Client: My target is the protein with UniProt accession B1L550: MRLPEELLERARDIHSEAPSHRIKLDRVGSFGLKVPVEFKGFLLLAEADVWVSLPEGRRGVDLSRQVEAIYELSNPPKDPFSLCREAAISLLEKLNYADSSGVSIRFDAPLQDGESLKYYGVEISSIASDEIINKIRVEILGMTACPCTAELIRAYKSSEIAATHTQRSLGILEVSTKAEHPDPDKLASIIERAMSSPLRTYTKRPDEGGLVIRSLSNARLAEDVVREMIHLFLEEFGHLPEDTHILAAVRSMESVHMHDIYAERSFSLDEIRKEISSH

My starting design is an 80-residue minibinder: MKVEIRFEGDDPWAFRWALEFMREMAKYYGATVEYRIEGDRLTIKITGLPERIRRWLARLAEFLAERFGIEVEYTIELKE

What is the site like?

Consultant: Target strands supply hydrophobic Leu33, Pro36, Leu43 and Leu45, alongside charged Lys34 and Glu38. A target helix carries Glu68 and Tyr71, followed by a loop with Asn75, Pro76 and Pro77. All structures and binding effects here are computed predictions, not laboratory measurements.

Client: The first mutant is Lys27→Gln/Leu60→Phe, in binder helices 1 and 2. The start has no reliable pose, so neither old residue has assignable contacts. Stronger binder, weaker binder or no change?

Consultant: A weaker binder, as predicted, so the start remains the current lead. The mutant has no dependable placement either, leaving no contacts to explain the drop.

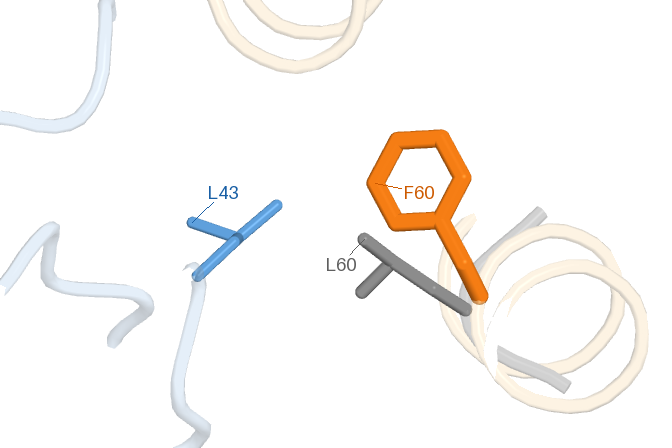
Leu60→Phe near target Leu43, with the old binder overlaid on the new pose, the old side chain gray, the new one orange and the target blue. These views use one predicted model apiece and draw its polar contacts as dashes; a bond that most other predictions lack is treated as absent in the text.

Client: From that same unplaced start, is Met25→Leu/Ile53→Phe/Leu60→Phe, again in the helices, an upgrade or a downgrade?

Consultant: A predicted upgrade, and it becomes the current lead. Binder Leu25 and Phe53 rest against target Tyr71, while Phe60 meets target Pro36, Asn75 and Pro77. Aromatic rings pack well against prolines, which may help. But Phe60 is also in the weaker first mutant, and no single substitution can take the credit.

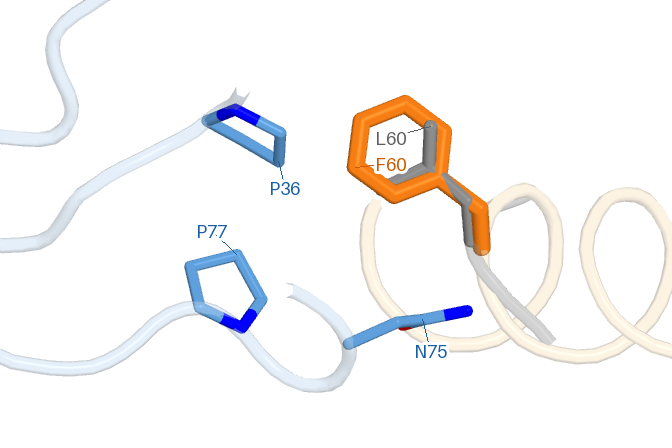
Leu60→Phe with target Pro36, Asn75 and Pro77.

Client: Binder Phe63, in helix 2, touches target Leu43, Pro76 and Pro77. Would Phe63→Tyr bind better or worse than the current lead?

Consultant: About the same in the prediction, so it is not kept. Tyrosine preserves the packing and adds a hydrogen bond to target Glu38. That bond may only repay the cost of taking both groups out of water.

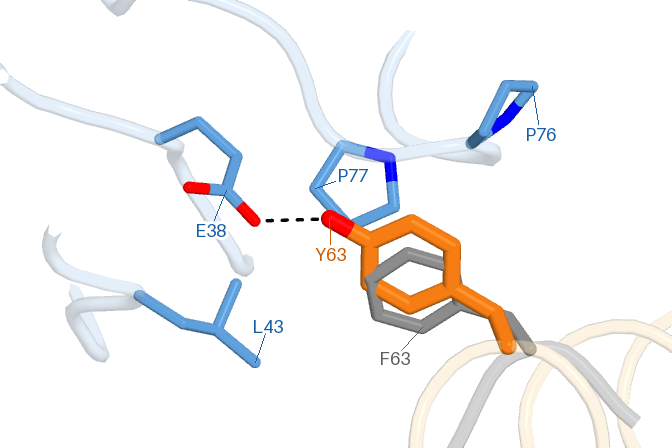
Phe63→Tyr with target Glu38, Leu43, Pro76 and Pro77.

Client: Binder Ile37, in strand 2, has no lasting target contact, while Phe53 touches target Tyr71. Does Ile37→Leu/Phe53→Ile leave binding unchanged?

Consultant: Yes, predicted binding is essentially unchanged, and the current lead stays. Neither new residue engages the target, and binder Arg59 lets go of target Asn75. This suggests that the Phe53 and Arg59 contacts are dispensable.

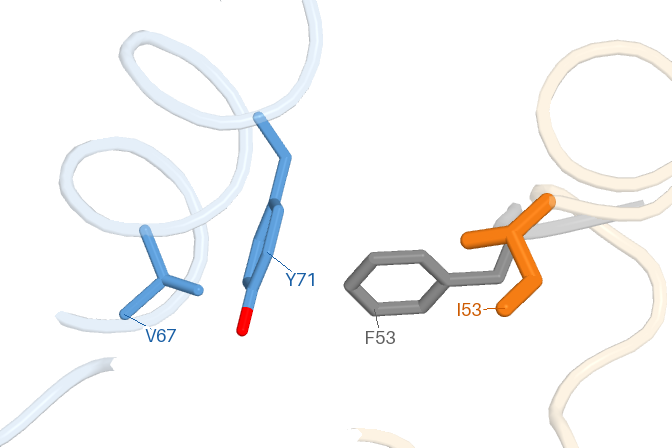
Phe53→Ile with target Val67 and Tyr71.

Client: Binder Glu24, in helix 1, lies against target Lys34, and Phe63 against target Leu43, Pro76 and Pro77. What consequence does Glu24→Tyr/Phe63→Tyr have?

Consultant: None of note for computed binding, so neither is kept. Tyr24 touches target Leu33 and Lys34 and hydrogen-bonds to the backbone of target Gly32 and Lys34, while Tyr63 again reaches target Glu38. However, binder Phe21, Leu25 and Arg52 lose some packing, which may offset the gains.

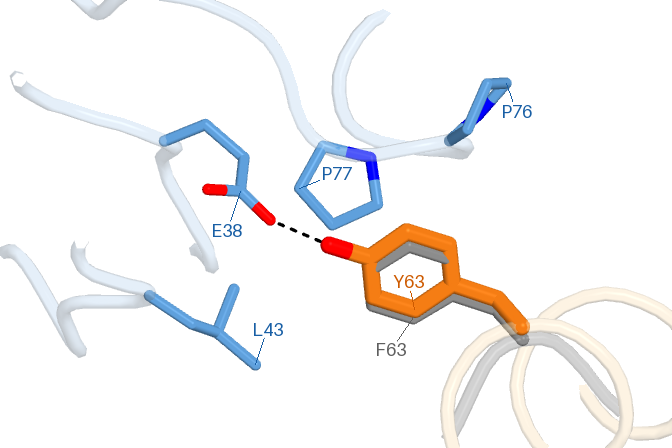
Phe63→Tyr beside target Glu38, Leu43, Pro76 and Pro77.

Client: Next is Tyr28→Met/Trp56→Arg/Arg59→Asn. Binder Tyr28, in helix 1, hydrogen-bonds to target Ser30 and touches target Leu33 and Val67. In helix 2, Trp56 packs and hydrogen-bonds with target Tyr71 and Asn75, as Arg59 does with the latter. Stronger, weaker or no change?

Consultant: Far weaker, the prediction says, so the current lead stays. The binder no longer has a credible pose. Removing two large aromatic side chains probably strips away important packing, though the damage cannot be assigned to any one substitution.

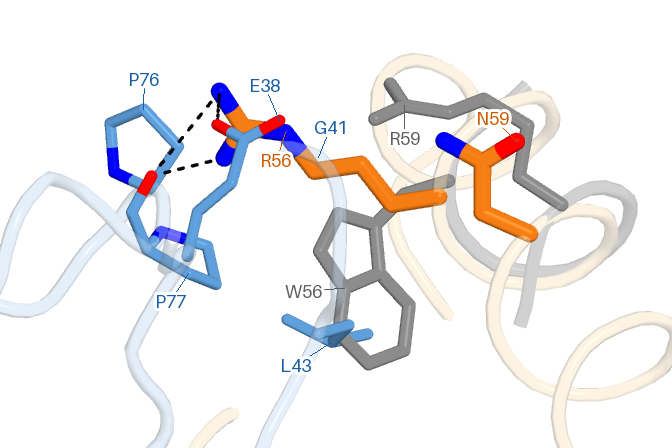
Trp56→Arg/Arg59→Asn, with the old binder overlaid on the new pose, near target Glu38, Gly41, Leu43, Pro76 and Pro77.

Client: Binder Met1, in strand 1, and Leu78, in a loop, have no regular target partners. Phe63 still touches target Leu43, Pro76 and Pro77. Is Met1→Ser/Phe63→Tyr/Leu78→Asp an upgrade or a downgrade?

Consultant: A large predicted upgrade, and all three enter the current lead. Tyr63 keeps its packing and bonds to target Glu38, and binder Trp17 bonds to the backbone of target Leu43. Yet both bonds also appear with Phe63→Tyr alone, which is neutral. The difference therefore seems to involve Ser1 or Asp78, neither of which holds the target. Polar residues may suit those positions better, but the contacts do not explain the gain.

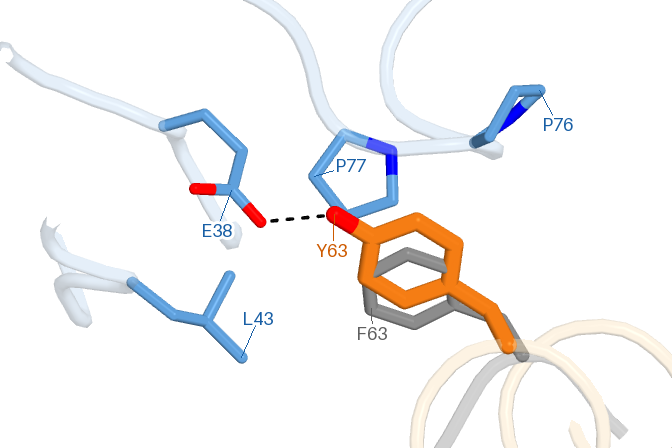
Phe63→Tyr among target Glu38, Leu43, Pro76 and Pro77.

Client: Binder Arg67, in helix 2, makes a salt bridge with target Glu38 and a hydrogen bond to the backbone of target Gly41. Would Arg67→Tyr bind better or worse?

Consultant: Worse, as modelled, so arginine stays. Tyr67 leans on target Leu43 and bonds to its backbone, but an uncharged ring cannot replace the salt bridge. Binder Trp17 also loses its own bond to that backbone. Both losses plausibly contribute.

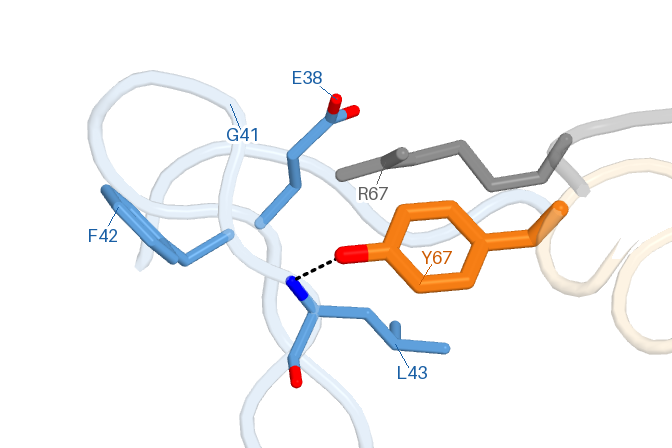
Arg67→Tyr with target Glu38, Gly41, Phe42 and Leu43.

Client: Binder Glu24 now touches target Lys34 and Leu45. Does Glu24→Tyr alone leave binding unchanged?

Consultant: No, predicted binding goes down, and the current lead stays. Tyr24 lies against target Lys34 and bonds to its backbone, but gives up target Leu45. Binder Trp17 also loses target Leu44, and Tyr63 loses target Leu43. The new bond may not cover that lost packing.

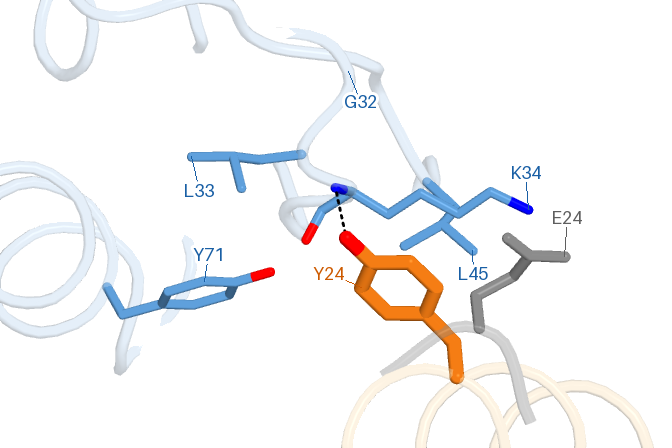
Glu24→Tyr with target Gly32, Leu33, Lys34, Leu45 and Tyr71.

Client: What consequence does Glu24→Tyr/Thr47→Glu/Thr75→Arg have? Glu24 has those same partners, while the threonines, in binder strands 3 and 4, have no consistent ones.

Consultant: Expected binding is about unchanged, so the mutant is set aside. Tyr24 makes the same contacts as in the single mutant, and neither new charge engages the target. Binder Tyr63 keeps target Leu43 this time, but how the strand substitutions make up the deficit is unclear.

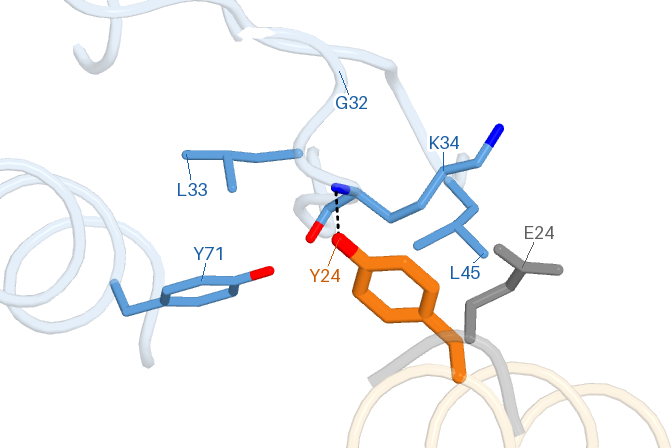
Glu24→Tyr beside target Gly32, Leu33, Lys34, Leu45 and Tyr71.

Client: Now take Glu24→Tyr/Thr32→Glu/Phe53→Ile. Glu24 touches target Lys34 and Leu45, Phe53 touches target Tyr71, and Thr32, in binder strand 2, has no stable contact. Stronger, weaker or no change?

Consultant: Slightly stronger by prediction, and it becomes the current lead. Tyr24 packs against target Leu33 and Lys34, bonds to the latter's backbone, and also hydrogen-bonds to target Tyr71. Binder Glu32 and Ile53 make no lasting contact. A smaller residue at 53 may let the two tyrosines meet, but no mutant isolates that effect. The value of Tyr24 appears to depend on the surrounding sequence.

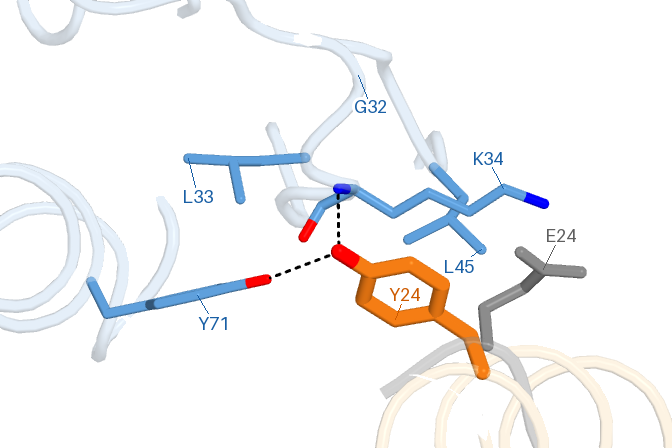
Glu24→Tyr among target Gly32, Leu33, Lys34, Leu45 and Tyr71.

Client: Binder Asp40 sits in a loop, clear of the target. Is Asp40→Asn an upgrade or a downgrade?

Consultant: Neither; it is a predicted sideways move and is not kept. Asn40 also stays clear, so the charge there probably matters little.

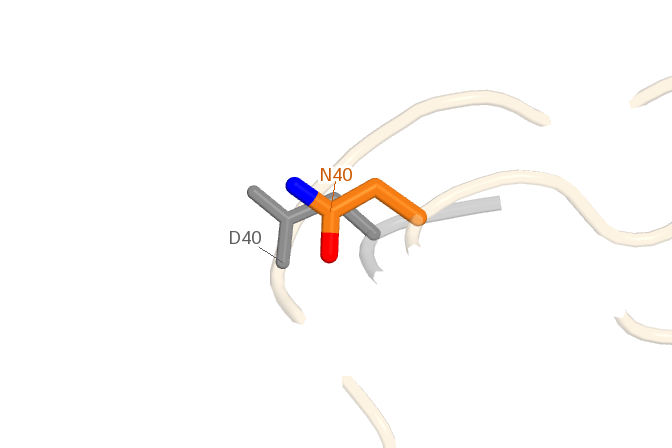
Asp40→Asn, with no target residue close enough to draw.

Client: Binder Trp17, in helix 1, covers target Pro36, Leu43 and Leu45 and bonds to the backbone of that Leu43. Would Trp17→Leu bind better or worse?

Consultant: Worse, by prediction, so tryptophan stays. Leucine reaches only target Leu43, and its side chain cannot donate a hydrogen bond. This hydrophobic patch seems to reward both the breadth of the tryptophan ring and its NH group.

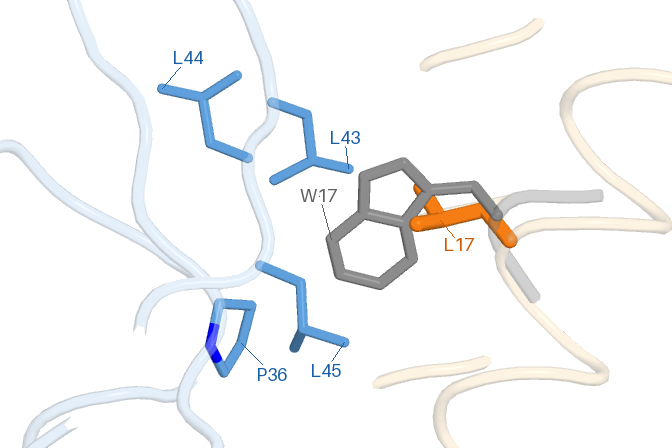
Trp17→Leu with target Pro36, Leu43, Leu44 and Leu45.

Client: Binder Lys27 in helix 1, Glu38 in strand 2 and Thr75 in strand 4 all lack persistent target contacts. Does Lys27→Gln/Glu38→Asp/Thr75→Arg leave binding unchanged?

Consultant: Yes, computed binding is about the same, and the current lead stays. The new residues also lack partners. Elsewhere, the gains include a salt bridge from binder Arg52 to target Glu72, while Tyr24 loses its bond to target Tyr71. These shifts may cancel, or may each matter little.

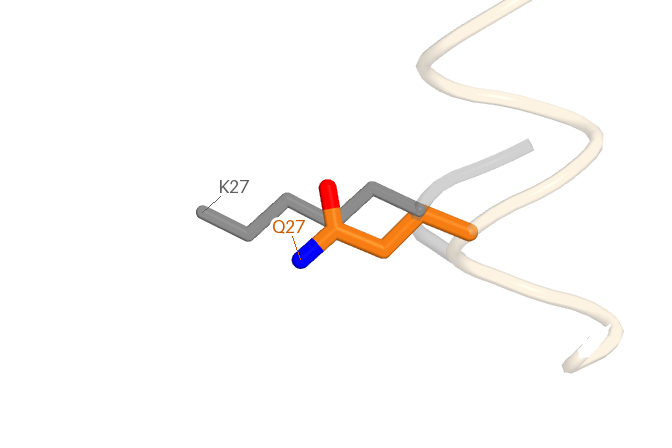
Lys27→Gln, with no target residue close enough to draw.

Client: Which design is best overall?

Consultant: The one carrying Met1→Ser/Glu24→Tyr/Met25→Leu/Thr32→Glu/Leu60→Phe/Phe63→Tyr/Leu78→Asp, with position 53 back to isoleucine. It is predicted to bind far better than the start, with moderate confidence in its interface. Its sequence is: SKVEIRFEGDDPWAFRWALEFMRYLAKYYGAEVEYRIEGDRLTIKITGLPERIRRWLARFAEYLAERFGIEVEYTIEDKE

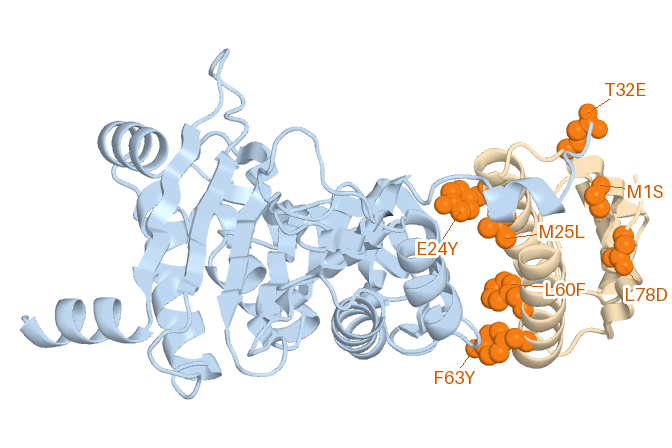
The final complex, with the target pale blue, the binder pale orange and side chains that differ from the start as orange spheres.

Client: What does this target want from a binder?

Consultant: The predictions favor an aromatic face across two helices. On binder helix 1, Trp17 and Phe21 cover target Pro36 and Leu45, while Tyr24 and Tyr28 meet target Leu33. On helix 2, Trp56 holds target Tyr71 and Asn75, Phe60 and Tyr63 lie against the target's prolines, and Phe68 meets target Leu43. They also favor a positive charge at 67, facing target Glu38. Binder Arg52 similarly pairs with target Glu68, though it is untested, like Phe21 and Phe68.

Away from the interface, the predictions favor polar Ser1 and Asp78 together, at least alongside Tyr63. They disfavor shrinking Trp17 to leucine, trading Arg67 for tyrosine, replacing Tyr28, Trp56 and Arg59 together, and introducing Tyr24 on its own. Overall, they favor preserving broad packing and the Arg67 salt bridge over simply adding hydrogen bonds.